Engineer: How does a nanobody grip a site where nonpolar side chains on helices and loops lie among hydroxyl groups and charges of both signs? The target is a bacterial DUF3168 domain-containing protein.

Its sequence is: MSAELIVHSLLDRPSIVALVGDRRALVQLPQGSLIPAIVYKVVDVRPYPNVSYQVGSQRSIARVQFNPLATSIAMVQTIHEVLKKEFDFLHHVKVAEKLLVSCRVALRGPVDKDNETGLWTQPYDYLLQFSE

The starting nanobody is: EVQLVESGGGLVQTGDSLRLSCAASGSLSRIFIMAWFRQAPGKQRELVARVLDDGSTEYADFAKVRFTISRDTAKQTVYLQMSSLRPEDTAVYYCAVVDANGLYWGQGTQVTVSS

Modelled complex:
């Protein structure tokens, strides 16, 4: 499905690469990965009623969780500020051969610190509206 | 506010060396990351190298052998030493700085490598 392809492409943007390099992982981060990193997952995808009569056009809304991992909470927050800045300008743009209609934050989750790794996290959910 | 001043670009010949500098000034908090990116005509901006506040460095594959990133913490300055330059290194080179308040980009400095 297309949500993961869209997200993978969005996380390749230079501003995000500056923070996390290539450490953008679906669902879980490989053991031994360098920090900082972002883990993301598609929480759900729901069909969006298409008001257009165009054949073959299908819109969906994906809820995507972005969870940065870093050695300080300040760095986690900086990653989120950069994500917001990158995503606030995404209106009706082509990403991964799909039309991304909008991308906006829907939920800011709790700050947490993993006792075993000492890493800080804070998941944010975004809603991505897109068509195939 | 925050200013990033890049210098050291120019026109050079294949095999030459250049040292790029980027000095950060203004209302910065603790800097977490300093980095160099480049953008060739018709291509997307790509990472060249970055250095984190713990001193660790990361390089793109094309840069690992020929380029060295370093920083002077006292001057809030990052350097990119480029050696054995090739025509494919021709690009605008951008400085990036990350602190607790966000990510900042420089205006870029042109590097042109002739045959």
């Amino acid at each position: 499905m297309s949500a993961e392809l869209i997200v993978h492409s969005l996380l390749d943007r230079p501003s995000i690469v500056a923070l996390v390099g290539d450490r953008r992982a679906l669902v879980q981060l490989p053991q031994g990965s360098l920090i900082p990193a972002i883990v993301y997952k598609v929480v759900d995808v729901r069909p969006y009623p298409n008001v257009s009569y165009q054949v073959g056009s299908q819109r969906s809304i994906a809820r995507v969780q972005f969870n940065p991992l870093a050695t300080s909470i300040a760095m986690v927050q900086t990653i989120h500020e950069v994500l917001k800045k990158e995503f606030d300008f995404l209106h009706h743009v082509k990403v991964a051969e799909k039309l991304l209609v909008s991308c906006r934050v829907a939920l800011r989750g709790p700050v947490d610190k993993d006792n075993e790794t000492g890493l800080w996290t804070q998941p944010y959910d975004y809603l991505l509206q897109f068509s195939e | 506010e925050v200013q990033l001043v890049e210098s050291g670009g120019g026109l050079v010949q294949t095999g030459d060396s250049l040292r790029l500098s980027c000095a950060a000034s203004g209302s910065l908090s603790r800097i977490f990351i300093m980095a160099w990116f480049r953008q060739a005509p018709g291509k997307q901006r790509e990472l060249v190298a970055r250095v984190l506040d713990d001193g660790s460095t990361e390089y793109a594959d094309f840069a690992k052998v020929r380029f060295t990133i370093s920083r002077d913490t006292a001057k809030q300055t990052v350097y990119l030493q480029m050696s054995s330059l090739r025509p494919e290194d021709t690009a605008v080179y951008y400085c990036a700085v990350v602190d607790a308040n966000g990510l900042y980009w420089g205006q870029g400095t042109q590097v042109t490598v002739s045959s």

Analyst: It has to cover the nonpolar surface without burying polar groups that have no partner. All structures and binding effects here are predicted by computation, not measured in a laboratory. Numbering runs sequentially along each chain, with no antibody scheme. Each variant is made from the template, the best design so far.

Engineer: What does valine 98 to alanine, in the binder's CDR3, do?

Analyst: Predicted affinity is higher, so Ala98 enters the template. Valine rests against target Leu19 and Met75, whereas alanine only grazes Leu19. Binder Leu103 gains contact with target Ala18, and binder Arg50 loses contact with target Val20. The smaller side chain may let the loop settle better against the helices.

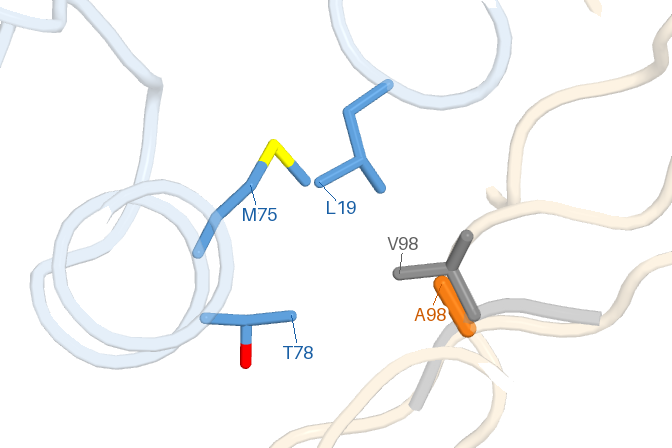
Valine 98 to alanine is shown near target Leu19, Met75 and Thr78, with the old side chain gray, the new one orange and target residues blue. Only one of the repeated predictions is pictured each time, with dashes for its possible hydrogen bonds; the description keeps to bonds found in a majority of the models.

Engineer: What about phenylalanine 32 to tryptophan in CDR1, with glycine 102 to glutamate in CDR3?

Analyst: That variant is expected to be a weaker binder, and the template stays. Tryptophan lies against target Met75 as phenylalanine does. Glutamate trades glycine's slight contact with target Thr78 for a salt bridge to target Lys85. The larger ring or the loss of glycine's flexibility could outweigh that bridge, but the effects cannot be separated.

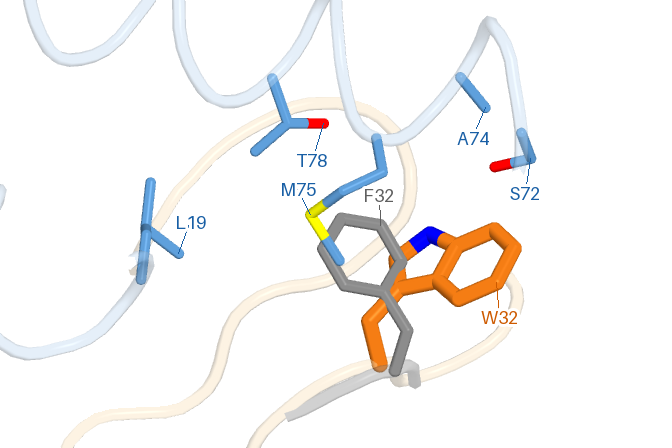
Phenylalanine 32 to tryptophan is shown with target Leu19, Ser72, Ala74, Met75 and Thr78.

Engineer: And phenylalanine 32 to tyrosine, with leucine 103 to proline in CDR3?

Analyst: Predicted affinity is much lower, so neither is kept. In the template, Phe32 meets target Met75, and Leu103 meets target Ser15 and Ala18. The variant cannot be placed reliably on the target, leaving no new contacts to interpret. Tyrosine adds a polar group and proline constrains the backbone, and either might be costly.

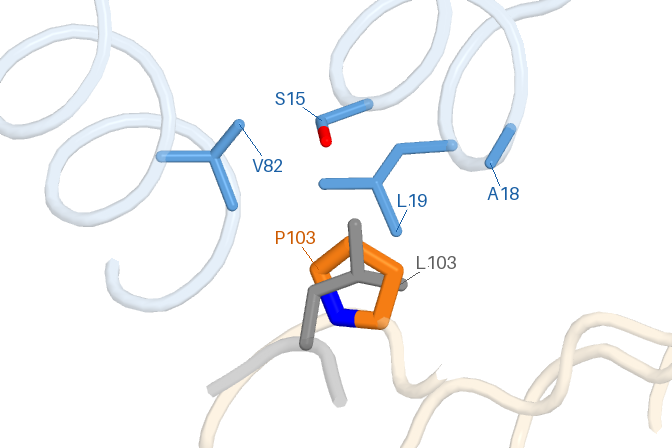
Leucine 103 to proline is shown with target Ser15, Ala18, Leu19 and Val82.

Engineer: How does aspartate 99 to serine, also in CDR3, fare?

Analyst: It is expected to give a stronger binder, and Ser99 is carried forward. Both residues hydrogen-bond to target Thr78 through their backbone. Binder Leu103 exchanges target Ala18 for Val82, while binder Ala100 loses its backbone bond to target Thr78. Removing a charge that has no salt-bridge partner may help, as may the altered loop packing.

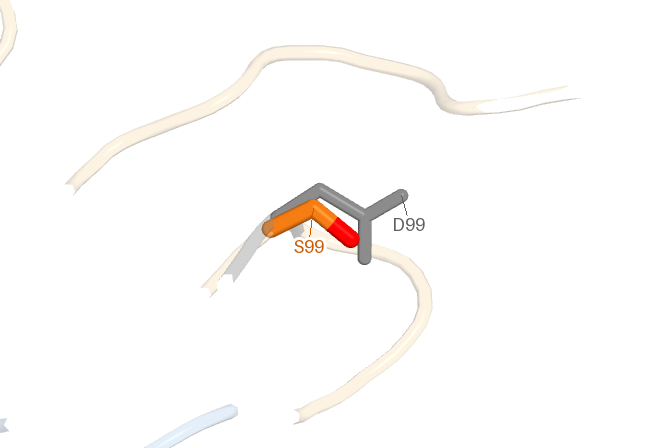
Aspartate 99 to serine is shown, with no target residue near enough to draw.

Engineer: What happens with glycine 102 to serine?

Analyst: Predicted affinity is essentially unchanged, so glycine stays. Glycine brushes target Thr78, and serine adds only a faint touch on target Lys85. The backbone bond to Thr78 passes from binder Ser99 to Asn101, and binder Leu103 returns from target Val82 to Ala18. The contacts seem to be rearranged without net benefit.

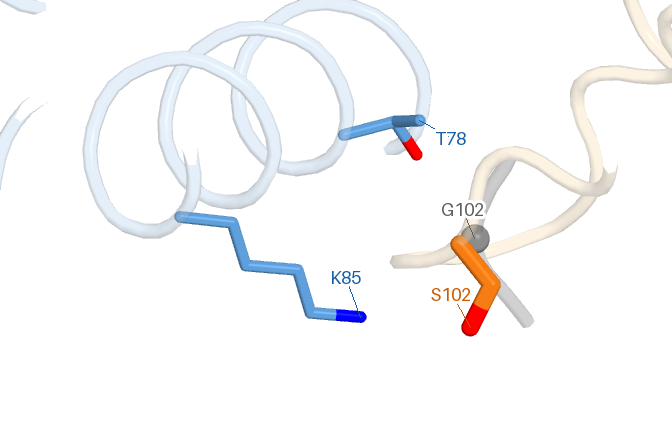
Glycine 102 to serine is shown with target Thr78 and Lys85.

Engineer: In CDR2, what comes of leucine 52 to phenylalanine together with serine 56 to arginine?

Analyst: The pair has higher predicted affinity, and both join the template. Leucine only skims target Ile35 and Pro36, while phenylalanine sits against Pro36, a pairing that suits an aromatic face. Serine has no consistent contact, but arginine reaches the backbone of target Ile35 with a hydrogen bond, despite approaching the positive charge of target Arg23. Binder Leu47 also gains contact with target Val17. Either substitution, or both, could supply the gain.

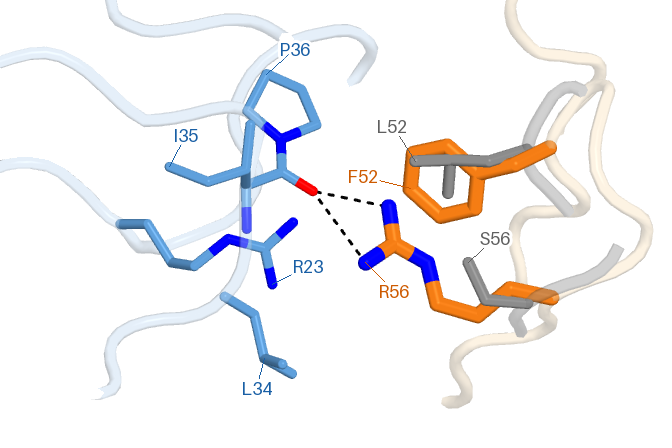
Leucine 52 to phenylalanine and serine 56 to arginine are shown with target Arg23, Leu34, Ile35 and Pro36.

Engineer: What about glutamate 58 to tryptophan, in the same loop?

Analyst: Predicted affinity is lower, and the template keeps Glu58. Glutamate forms a salt bridge with target Arg23, which tryptophan hardly contacts. Binder Arg50 also loses its hydrogen bond to the backbone of target Ala18. The negative charge probably helps because binder Arg50 and Arg56 both lie near that target arginine.

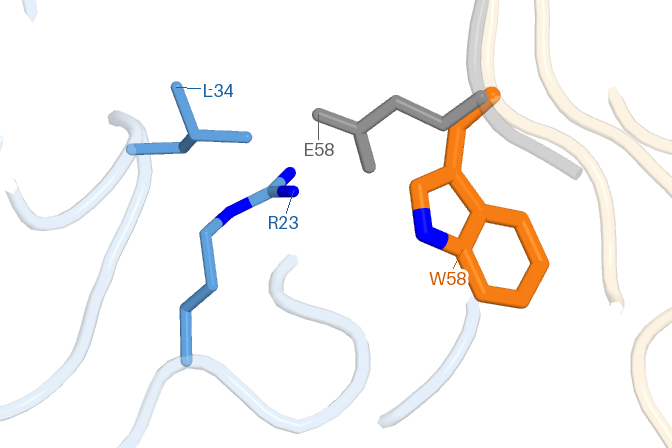
Glutamate 58 to tryptophan is shown with target Arg23 and Leu34.

Engineer: And arginine 56 to phenylalanine?

Analyst: A weaker binder is expected, so Arg56 remains. Phenylalanine removes the like charge near target Arg23 and leans on target Leu34, but it cannot hydrogen-bond to the backbone of target Ile35. That bond appears to be worth more than the new packing and any relief from repulsion.

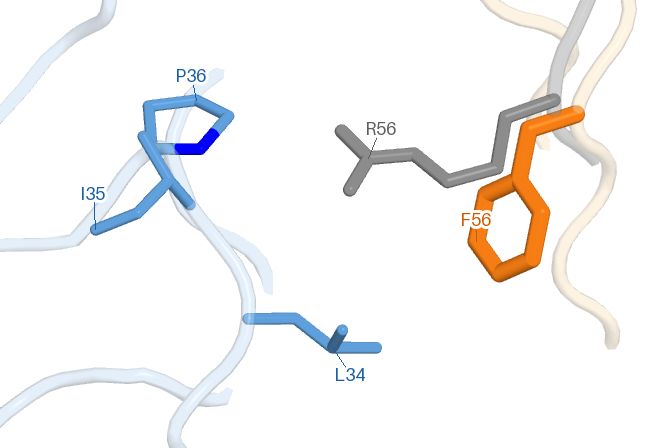
Arginine 56 to phenylalanine is shown with target Leu34, Ile35 and Pro36.

Engineer: What follows from phenylalanine 52 to asparagine, with serine 99 to aspartate?

Analyst: Predicted affinity is far lower, and both are set aside. Asparagine only skirts target Ile35 and Pro36, giving up the ring's packing on the proline. Aspartate keeps the backbone bond to target Thr78, but among other shifts, binder Ala98 and Leu103 lose their packing on target Leu19 and Val82, respectively. Aspartate is the less favored residue in the earlier comparison at 99, so both substitutions may contribute.

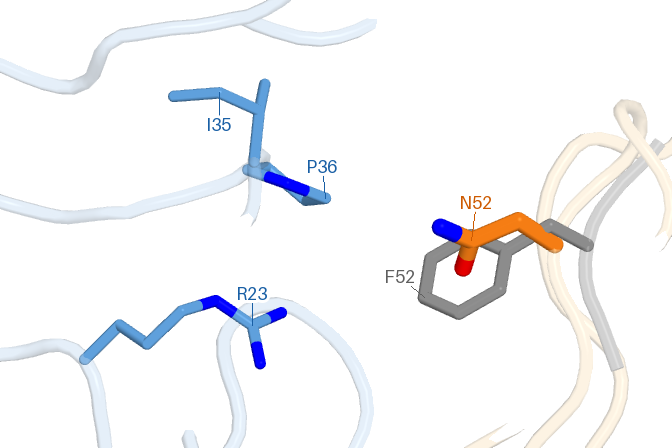
Phenylalanine 52 to asparagine is shown with target Arg23, Ile35 and Pro36.

Engineer: What does phenylalanine 32 to tyrosine do alone?

Analyst: This variant is expected to be a much weaker binder, so Phe32 stays. Phenylalanine covers target Ala74 and Met75. Tyrosine keeps Met75 and hydrogen-bonds to target Ser72 but loses Ala74, and binder Ala98 comes off target Leu19. Accommodating the hydroxyl may pull the ring from its nonpolar seat. A new hydrogen bond need not pay for disturbed packing.

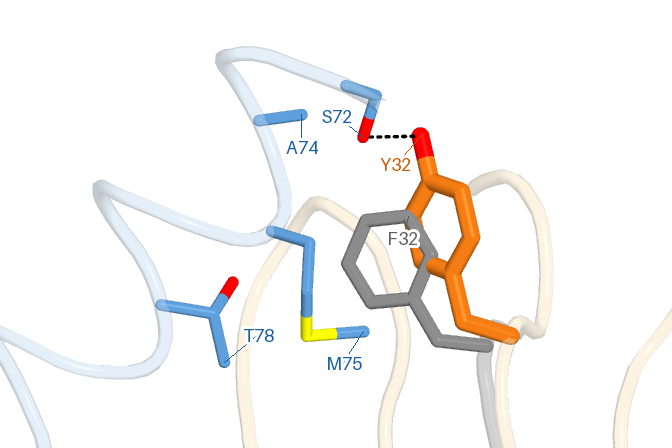
Phenylalanine 32 to tyrosine is shown with target Ser72, Ala74, Met75 and Thr78.

Engineer: How about leucine 103 to isoleucine?

Analyst: Predicted affinity is lower, and leucine is retained. Both side chains lie against target Ser15 and Val82, so the contacts do not explain the difference. Isoleucine branches closer to the backbone, which might suit this loop less well.

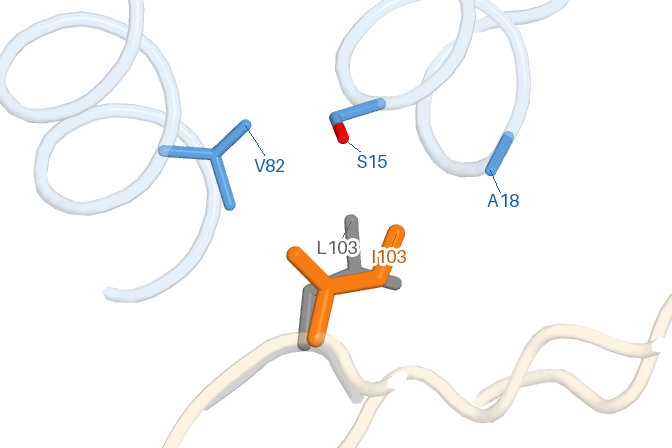
Leucine 103 to isoleucine is shown with target Ser15, Ala18 and Val82.

Engineer: And phenylalanine 52 to asparagine combined with leucine 103 to proline?

Analyst: A far weaker binder is expected, and the template is unchanged. No dependable bound arrangement emerges. The substitutions remove the ring that meets target Pro36 and the leucine that meets target Ser15 and Val82, plausibly loosening separate parts of the interface. Neither appears alone in any variant, so their shares are unknown.

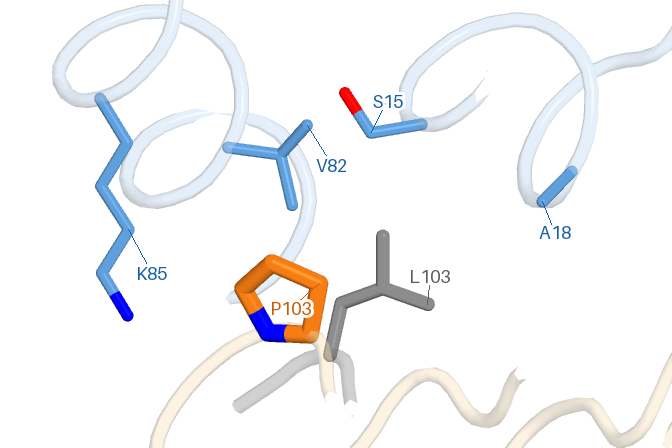
Leucine 103 to proline is shown with target Ser15, Ala18, Val82 and Lys85.

Engineer: What is the effect of phenylalanine 32 to aspartate?

Analyst: Predicted affinity is much lower, and phenylalanine again stays. Aspartate still meets target Met75 but loses Ala74. New contacts form with target Leu34 and Pro36, yet binder Arg56 and Ser99 lose their hydrogen bonds, and binder Ala98 leaves target Leu19. A small charged group is probably poor cover for this nonpolar patch, since it is costly to strip of water.

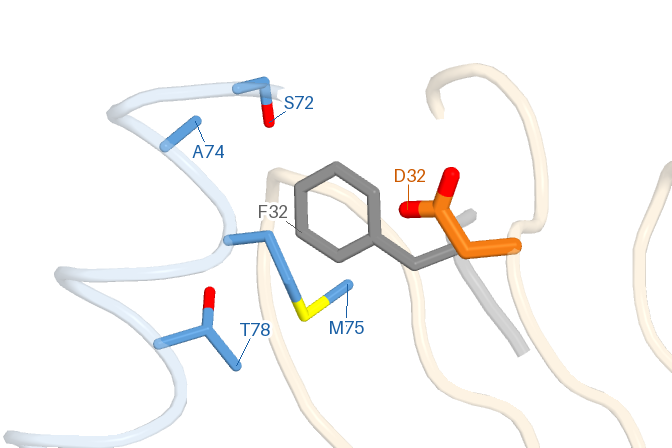
Phenylalanine 32 to aspartate is shown with target Ser72, Ala74, Met75 and Thr78.

Engineer: How does glycine 102 to serine behave on the present template?

Analyst: Predicted affinity is about the same, so serine is not adopted. Glycine lightly touches target Thr78 and Glu81, and serine only Thr78. Again the backbone bond to Thr78 moves from binder Ser99 to Asn101, and binder Leu103 swaps target Val82 for Ala18. The hydroxyl seems to find no useful partner on either template.

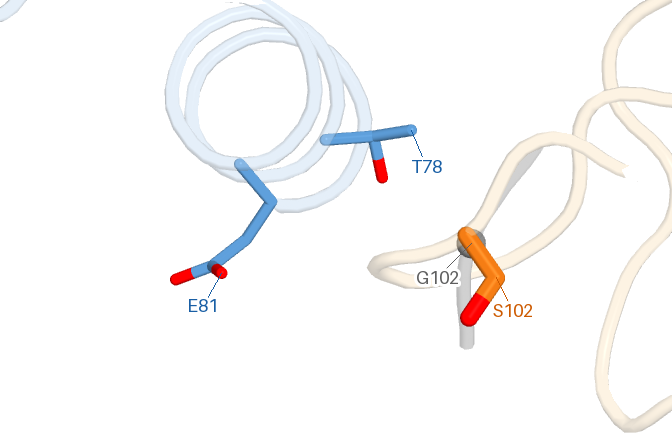
Glycine 102 to serine is shown with target Thr78 and Glu81.

Engineer: In CDR2, what about arginine 50 to glycine with phenylalanine 52 to threonine?

Analyst: The variant is expected to be a much weaker binder and is dropped. In the template, Arg50 hydrogen-bonds to the backbone of target Ala18 and Leu19 and rests on Ala18, while Phe52 covers target Pro36. The variant's placement is too uncertain to give contacts, but glycine and threonine presumably lack the reach to replace those interactions.

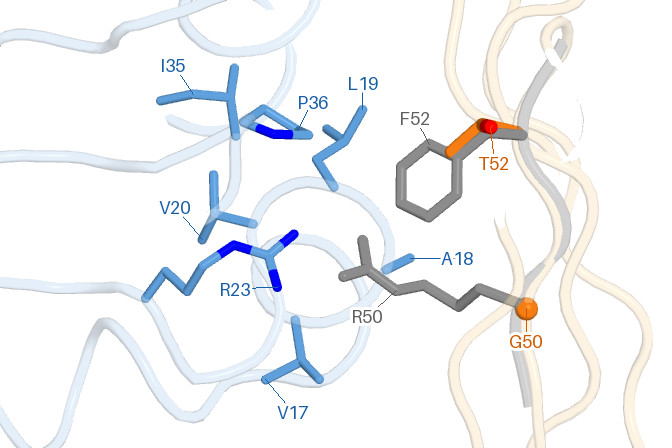
Arginine 50 to glycine and phenylalanine 52 to threonine are overlaid on the template's pose, with target Val17, Ala18, Leu19, Val20, Arg23, Ile35 and Pro36.

Engineer: And arginine 50 to leucine by itself?

Analyst: Predicted affinity is far lower, so Arg50 is kept. This variant also lacks a trustworthy pose. Leucine offers nonpolar bulk, but its side chain cannot donate hydrogen bonds to the backbone of target Ala18 and Leu19. This suggests that arginine anchors the binder there, even with target Arg23 nearby.

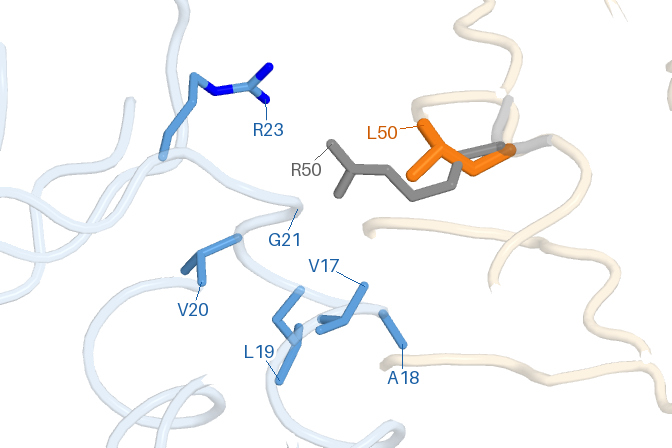
Arginine 50 to leucine is overlaid on the template's pose, with target Val17, Ala18, Leu19, Val20, Gly21 and Arg23.

Engineer: Which design is best overall?

Analyst: It combines leucine 52 to phenylalanine, serine 56 to arginine, valine 98 to alanine and aspartate 99 to serine. Its predicted affinity is much higher than the starting nanobody's, and its interface is modelled with confidence.

Its sequence is: EVQLVESGGGLVQTGDSLRLSCAASGSLSRIFIMAWFRQAPGKQRELVARVFDDGRTEYADFAKVRFTISRDTAKQTVYLQMSSLRPEDTAVYYCAVASANGLYWGQGTQVTVSS

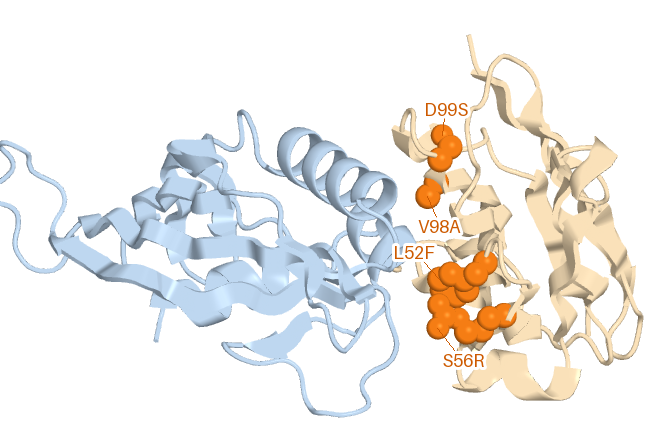
The whole final complex shows the target in pale blue and the binder in pale orange, with side chains that differ from the start as orange spheres.

Engineer: So what does this target want from a binder?

Analyst: The predictions favor closely fitted nonpolar side chains: binder Phe32 on target Ala74 and Met75, binder Leu103 on target Ser15 and Val82, and probably binder Phe52 on target Pro36, though position 52 never changes alone. They also favor binder Arg50 and Arg56 as hydrogen-bond donors to the target backbone, with binder Glu58 pairing with target Arg23.

In CDR3, they favor small residues, alanine at 98 and serine at 99, while serine offers nothing over glycine at 102. The binder's framework residues Phe37, Arg45, Leu47 and Trp105 cover the target helix around Pro14 to Ala18, though no variant tests them.

The predictions argue against adding a hydroxyl or negative charge at 32, replacing the charged CDR2 residues with nonpolar ones, or putting isoleucine at 103. Proline at 103 and small polar residues at 52 also look unfavorable, on the evidence of paired substitutions only.